Designing an antibody Fv against a DUF2089 domain-containing protein

This site asks a binder to meet acidic and basic side chains on neighbouring helices while also covering nonpolar patches and a loop with exposed backbone. Burying polar groups strips them of water, so they need suitable partners in exchange. The target is a DUF2089 domain-containing protein from the Terrabacteria group.

Target sequence: MKHEVLGHCPVCQDRLMVKTLKCNSCQTEIQGEFTLSQFNYLPKDLLHFAEVFLKNRGNIKEIEKELGVSYPTVRRMLDETIKSLGFVTSELKTRKDVLDQLENGEISVEVANDLLKKITD

Starting Fv: VH: QVQLVQSGAEVKKPGSSVKVSCKASGGTLSNYYVSWVRQAPGQGLEWMGGIYPGDGDTNYAQKFQGRVTITADESTSTAYMELSSLRSEDTAVYYCARLETYYRGGRYYTSSALGIWGQGTTVTVSS VL: QSALTQPASVSASPGQSITISCTGTSSDLGDYYSVSWYQQHPGKAPKLLIFDDYLRPSGVSHRFSGSKSGNTASLTISGLQAEDEADYYCASSRLFVSTVFGTGTKVTVL

Structure prediction before any mutation:
Amino acid sequence: MKHEVLGHCPVCQDRLMVKTLKCNSCQTEIQGEFTLSQFNYLPKDLLHFAEVFLKNRGNIKEIEKELGVSYPTVRRMLDETIKSLGFVTSELKTRKDVLDQLENGEISVEVANDLLKKITD
Amino acid sequence: QVQLVQSGAEVKKPGSSVKVSCKASGGTLSNYYVSWVRQAPGQGLEWMGGIYPGDGDTNYAQKFQGRVTITADESTSTAYMELSSLRSEDTAVYYCARLETYYRGGRYYTSSALGIWGQGTTVTVSS
Amino acid sequence: QSALTQPASVSASPGQSITISCTGTSSDLGDYYSVSWYQQHPGKAPKLLIFDDYLRPSGVSHRFSGSKSGNTASLTISGLQAEDEADYYCASSRLFVSTVFGTGTKVTVL
Repeated sequence: MKHEVLGHCPVCQDRLMVKTLKCNSCQTEIQGEFTLSQFNYLPKDLLHFAEVFLKNRGNIKEIEKELGVSYPTVRRMLDETIKSLGFVTSELKTRKDVLDQLENGEISVEVANDLLKKITD
Repeated sequence: QVQLVQSGAEVKKPGSSVKVSCKASGGTLSNYYVSWVRQAPGQGLEWMGGIYPGDGDTNYAQKFQGRVTITADESTSTAYMELSSLRSEDTAVYYCARLETYYRGGRYYTSSALGIWGQGTTVTVSS
Repeated sequence: QSALTQPASVSASPGQSITISCTGTSSDLGDYYSVSWYQQHPGKAPKLLIFDDYLRPSGVSHRFSGSKSGNTASLTISGLQAEDEADYYCASSRLFVSTVFGTGTKVTVL
């Protein structure tokens, strides 16, 4: 029985890496330090959204129809997926957004400073 | 450190309405989906609906469609749930809850899980 | 939308491990949904134990672990302690859209 790879450590929540790859055909094993695709770190519902987004070639109305959700929800899911893949957008990572998150206790001062540098740079 | 503080207990007659408030303390609700969940005595948790306060977009569980109205006031960081045409089976504890967020490995992650809960509001519907 | 199915009760002695199942369909659990688990003591609000199928929030004991396979999610409590006696709920969610709770499981520590 084969399972999808876990993206995060269930003990410490940090990202997992791969040390061994095995070929199903010839049984060759390749050892090293390999990262996963950024998509492997997404929560399942956002990974599903990303697939639907690509399948529909970004057509918002078709995505709304397939997922059964509103236009603002499609936009928020897209923005959240972009954030989770590690990108900053003007709508997601403004100075106001970062300061609000710090004020709300969602991120540390150190994290907020790193994000503010990224935005201003 | 963000806390959700709900309005106090209510005693209502059948056929009336109740409006429960949920105020964020130490933060804002504007960018966070807020859900309403109820629990009748001796029963399980039941999702009623939710709102994204930043644009007012709502979703309702089909069971409550037509009787529940969820709103939010961004200026006061407060969400509201109003349940109309009350019946005795609406006697329950009503919770508001906000989604869970975390930041790990240089990346921001938002979970659909309900990580922050209000203290609950008891609504009793009796003749 | 029907509630997700959980056993009504599970009991075990201190130090033992228990597993609580949460079963749905492809339309409310499985590959397209994120699963979370909640603990609720009498008179208290629920507390998040597991999010995104298997992750623990800060401050939640390592004795709690989550997994998902097909349309079934599981919560395992290892090293059962008296304070683990509570009601446990799974939930299946789509971000910004909806949440569906399981029927709940009462855990009794013998």

HC and LC mark the binder's heavy and light chains, and residues without either label belong to the target. Numbering is sequential along each chain. All structures, and all gains, losses and neutral effects, are computational estimates rather than measurements. Each variant is built from and compared with the incumbent, the best design so far.

1. Does the LC Val97→Ile variant retain, exceed or fall short of the incumbent's binding? Prediction: it retains it. In CDR-L3, valine rests against target Val69, and the larger isoleucine reaches Met77 as well. However, LC Arg94 loses its hydrogen bond to the Leu67 backbone, which may offset the gain. The starting design remains the incumbent.

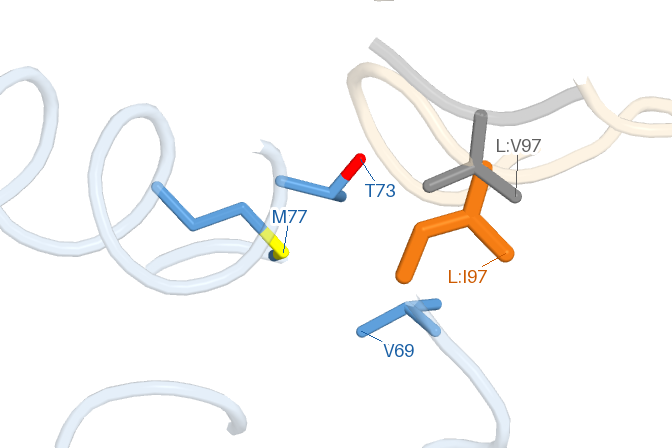
LC Val97→Ile is shown with the old side chain gray, the new one orange, and target Val69, Thr73 and Met77 blue. Throughout, dashed lines are the polar contacts of just the one model drawn; the description keeps to bonds found in a majority of the models.

2. Rate LC Ser93→His: does it help, hurt or stay neutral? Prediction: neutral. Serine and histidine both merely graze target Asp45, suggesting that this CDR-L3 side chain contributes little directly. Serine stays.

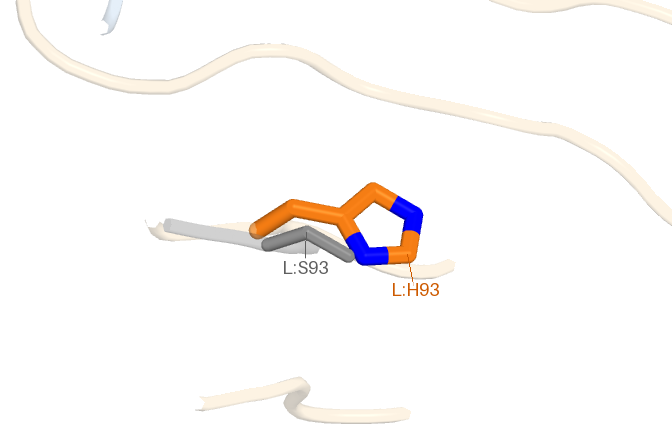
LC Ser93→His is shown with no target residue near enough to draw.

3. True or false: would LC Ser34→Pro boost affinity? Prediction: false; affinity stays level. In CDR-L1, proline replaces serine's hydrogen bond to target Asp45 with simple packing. LC Leu95 also loses its backbone hydrogen bond to Asp45, while LC Asp53 gains a possibly compensating salt bridge with Lys44. The incumbent stands.

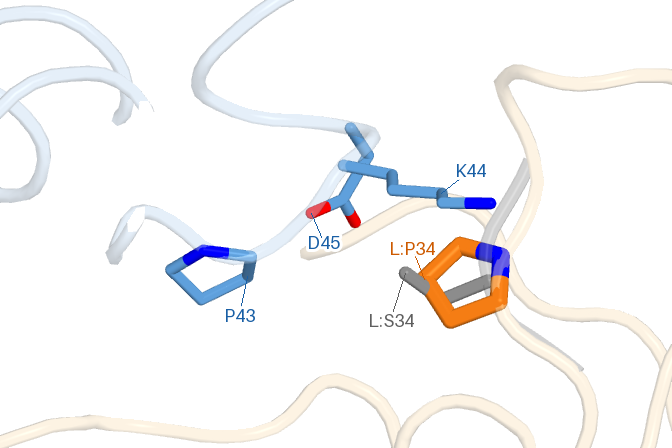
LC Ser34→Pro appears beside target Pro43, Lys44 and Asp45.

4. Is HC Tyr52→Asn + LC Tyr54→Gln an upgrade for binding? Prediction: no, it is a downgrade. In CDR-H2, asparagine keeps tyrosine's contact with target Arg76. In CDR-L2, LC Tyr54 lies against Leu6, His8 and Pro10 and hydrogen-bonds to the backbone of Gly7 and His8, whereas glutamine only brushes His8 and Gln13. Losing that hold on the loop is a plausible cause, but neither substitution is tested alone. Both are dropped.

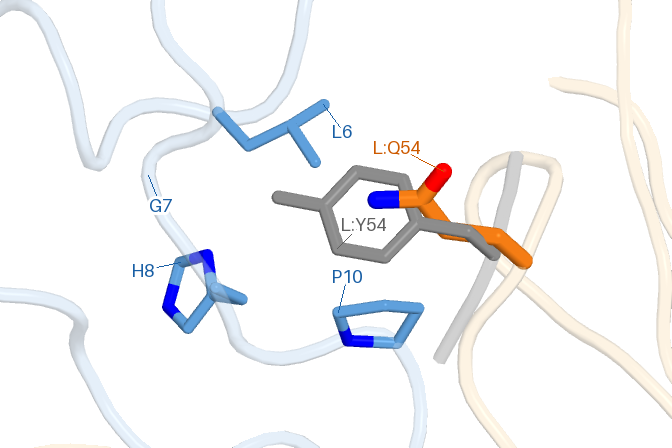
LC Tyr54→Gln appears with target Leu6, Gly7, His8 and Pro10.

5. Does HC Gly27→His + HC Asp55→Arg match, exceed or fall short of the incumbent's binding? Prediction: it falls far short. HC Gly27 in CDR-H1 has no stable target contact, while HC Asp55 in CDR-H2 forms a salt bridge with Arg76. The variant cannot be placed reliably on the target, so its contacts are unknown. Repulsion between the new arginine and Arg76 is a reasonable suspicion, although the histidine may contribute. Neither is kept.

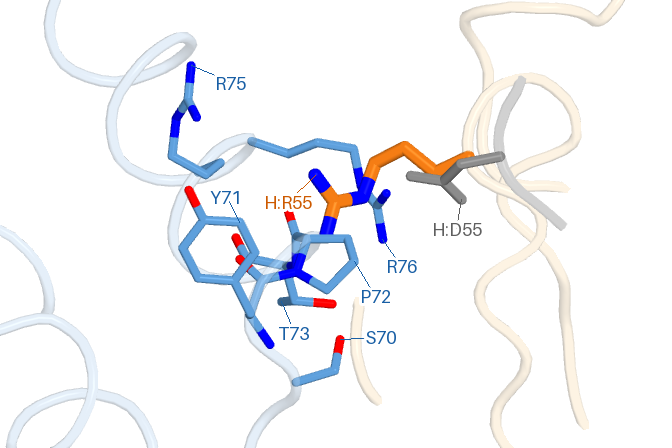
HC Asp55→Arg is overlaid on the earlier design's pose, near target Ser70, Pro72, Thr73, Arg75 and Arg76.

6. How does HC Arg104→Lys + LC Arg56→Ser rate: helpful, harmful or neutral? Prediction: neutral. In CDR-H3, lysine preserves the positive charge and the contact with target Gln13, and also touches Asp14. In CDR-L2, serine hydrogen-bonds to Pro10 and Gln13 as arginine does. It uses its backbone for these bonds, which may explain why the long side chain is dispensable. The incumbent is unchanged.

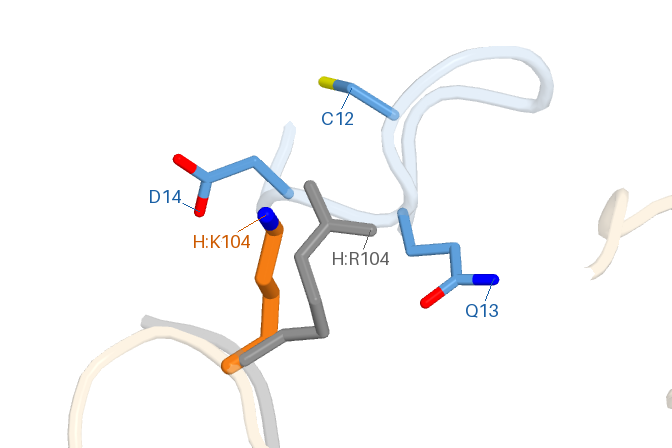
HC Arg104→Lys is drawn with target Cys12, Gln13 and Asp14.

7. True or false: would HC Tyr52→Phe raise affinity? Prediction: false; affinity holds steady. Either ring lies against target Arg76, so the tyrosine hydroxyl appears unnecessary. With no gain from removing it, tyrosine stays.

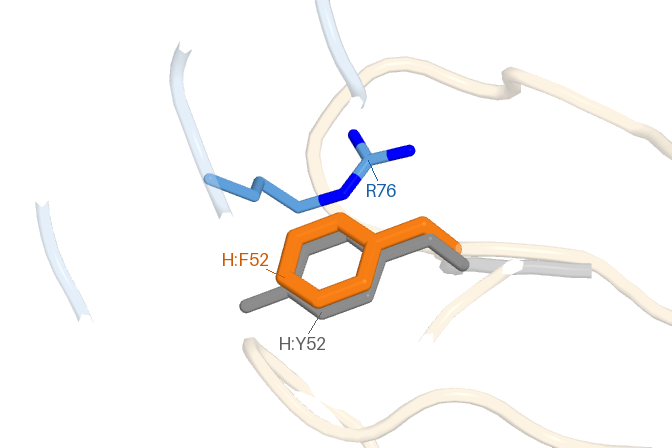
HC Tyr52→Phe is drawn beside target Arg76.

8. Is HC Arg104→Thr + LC Arg94→Met an upgrade over the incumbent? Prediction: no, it is a sideways move. Threonine exchanges packing against target Gln13 for a hydrogen bond to its backbone. In CDR-L3, methionine gives up arginine's hydrogen bond to the Leu67 backbone and makes nonpolar contact with Met77. These trades may cancel or may each matter little, and neither is carried forward.

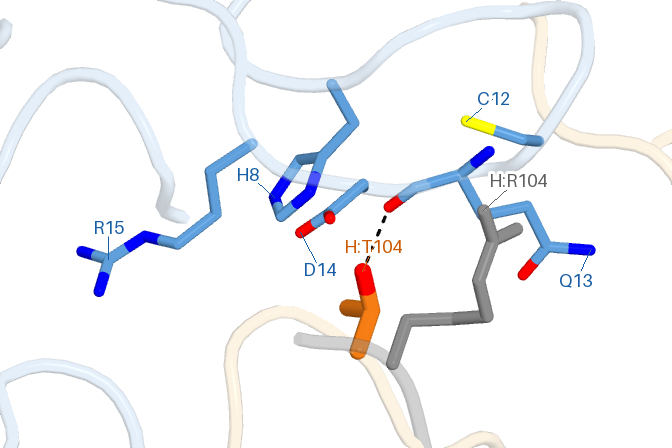
HC Arg104→Thr is shown among target His8, Cys12, Gln13, Asp14 and Arg15.

9. Does HC Tyr52→Trp retain, surpass or trail the incumbent's binding? Prediction: it retains it. Tryptophan meets target Arg76 as tyrosine does. Aromatic faces generally pair well with arginine's flat, charged end, but a larger ring seems to add nothing here. Tyrosine remains.

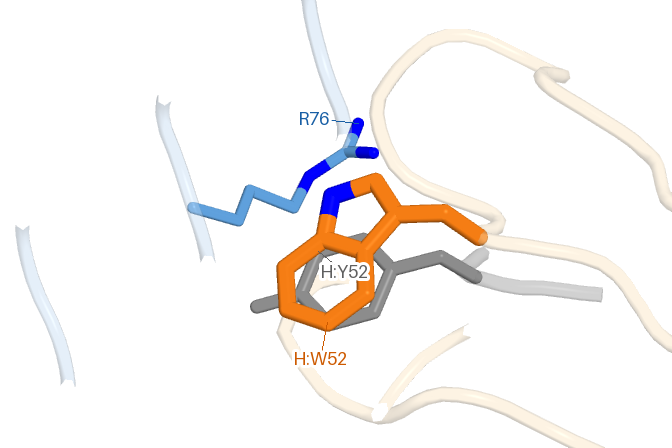
HC Tyr52→Trp is shown next to target Arg76.

10. Rate HC Tyr102→Asp + LC Arg94→Leu: helps, hurts or neutral? Prediction: it hurts. In CDR-H3, tyrosine's faint contact with target Gln13 disappears with aspartate. Leucine loses the hydrogen bond to the Leu67 backbone and only skims Asp45. Other CDR-H3 contacts shift too: HC Arg107 and HC Tyr109 lose hydrogen bonds to Gln38 and Arg15, respectively, while HC Tyr108 gains one to Glu80. Variant 8 loses the Leu67 bond without penalty, so these shifts may matter more, but neither substitution can be singled out. The pair is discarded.

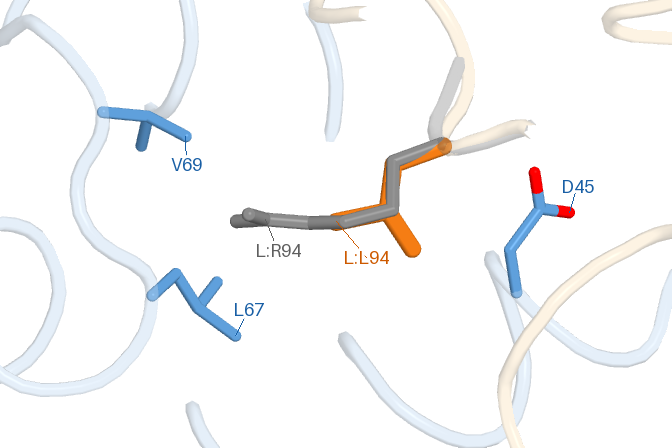
LC Arg94→Leu appears with target Asp45, Leu67 and Val69.

11. True or false: would HC Tyr52→Asp boost affinity? Prediction: false; affinity goes down. Aspartate keeps the contact with target Arg76 and even adds a salt bridge. However, HC Asp55 and HC Asp57 already pair with that arginine, so another carboxylate may not repay the cost of shedding water and losing the ring. An aromatic preference also fits the phenylalanine, tryptophan and asparagine variants. The incumbent holds.

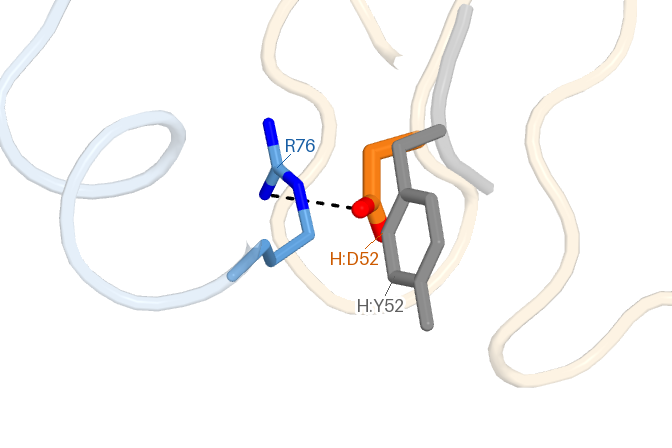
HC Tyr52→Asp appears alongside target Arg76.

12. Is HC Arg104→Leu an upgrade for binding? Prediction: yes, it is an upgrade. Where arginine leans on target Gln13, leucine settles against His8. Hydrogen bonds also rearrange: the HC Gly105 backbone replaces HC Tyr109 at Arg15, HC Ser112 replaces LC Ser34 at Asp45, and LC Tyr54 loses its bond to Gly7. A nonpolar side chain may suit the histidine ring, consistent with the lack of gain from lysine or threonine, though those come paired with other substitutions. This variant becomes the incumbent.

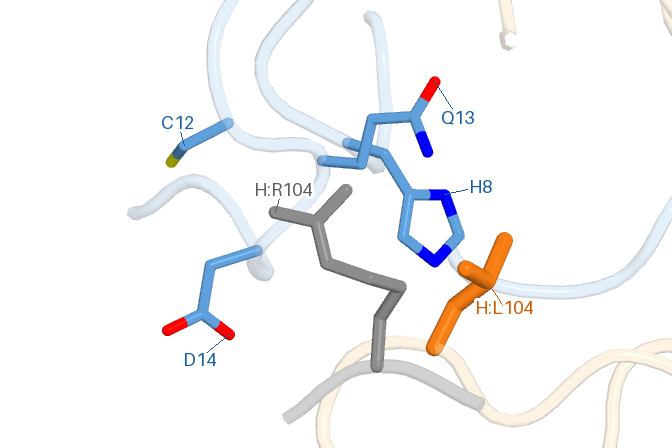
HC Arg104→Leu is drawn with target His8, Cys12, Gln13 and Asp14.

13. Does HC Gly27→Arg retain, exceed or fall short of the new incumbent's binding? Prediction: it retains it. Glycine scarcely reaches target Asn104, while arginine makes fuller contact, perhaps too peripheral to matter. Glycine stays.

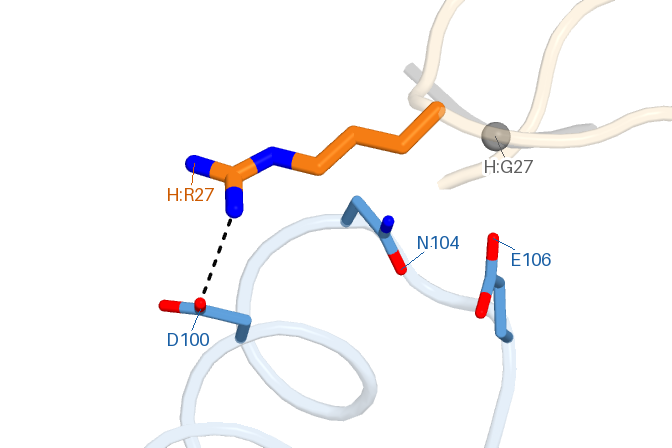
HC Gly27→Arg is shown near target Asp100, Asn104 and Glu106.

14. Rate HC Tyr32→His + LC Phe96→Trp: helps, hurts or neutral? Prediction: it helps. In CDR-H1, tyrosine grazes target Glu106, and histidine has no lasting contact. In CDR-L3, tryptophan keeps phenylalanine's contacts with Arg76 and Met77 and extends to Glu80. Elsewhere, HC Asp55 gains contact with Pro72, and HC Ser112 loses its bond to Asp45. Broader coverage of the helix is a plausible explanation, but the credit belongs to the pair. Both are kept.

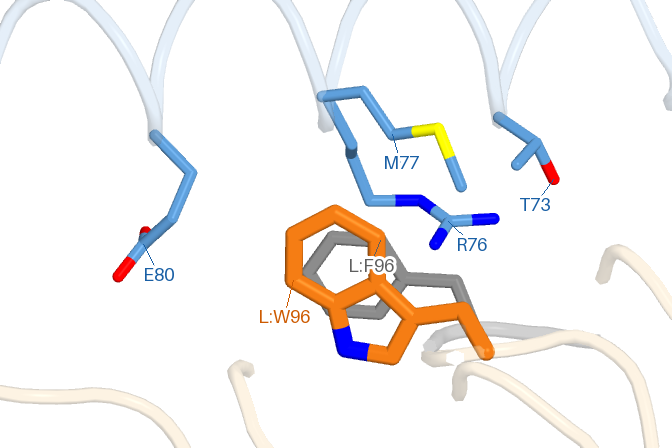
LC Phe96→Trp is shown with target Thr73, Arg76, Met77 and Glu80.

The best design overall carries HC Tyr32→His + HC Arg104→Leu + LC Phe96→Trp. It is predicted to bind far better than the start, with moderate confidence in the modelled interface.

Final Fv: VH: QVQLVQSGAEVKKPGSSVKVSCKASGGTLSNHYVSWVRQAPGQGLEWMGGIYPGDGDTNYAQKFQGRVTITADESTSTAYMELSSLRSEDTAVYYCARLETYYLGGRYYTSSALGIWGQGTTVTVSS VL: QSALTQPASVSASPGQSITISCTGTSSDLGDYYSVSWYQQHPGKAPKLLIFDDYLRPSGVSHRFSGSKSGNTASLTISGLQAEDEADYYCASSRLWVSTVFGTGTKVTVL

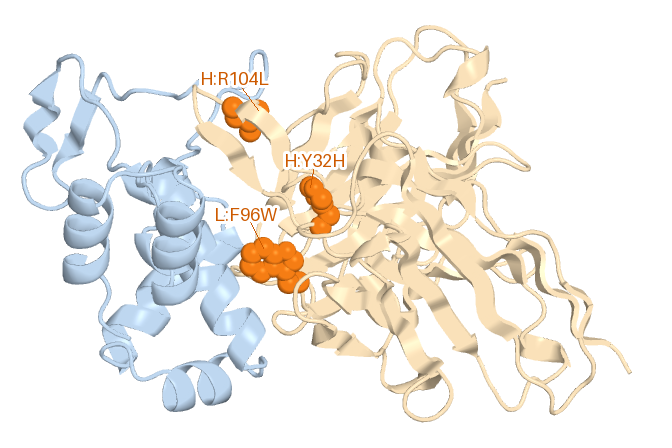
The final complex shows the target in pale blue, the binder in pale orange, and the substituted side chains as orange spheres.

The predictions favor surrounding target Arg76 with acids at HC 55 and HC 57 and aromatic rings at HC 52 and LC 96, where tryptophan does best in combination with HC His32. At the target's His8 loop, they favor nonpolar leucine at HC 104 and, less certainly, tyrosine at LC 54, while LC 56 can work through its backbone. HC Arg107, HC Tyr109, HC Thr110 and LC Leu95 also support the modelled interface, although they, like HC Asp57, are never varied. The predictions argue against trading the HC 52 ring for an acid and, on evidence from paired substitutions only, against positive charge at HC 55 or combining HC Asp102 with LC Leu94.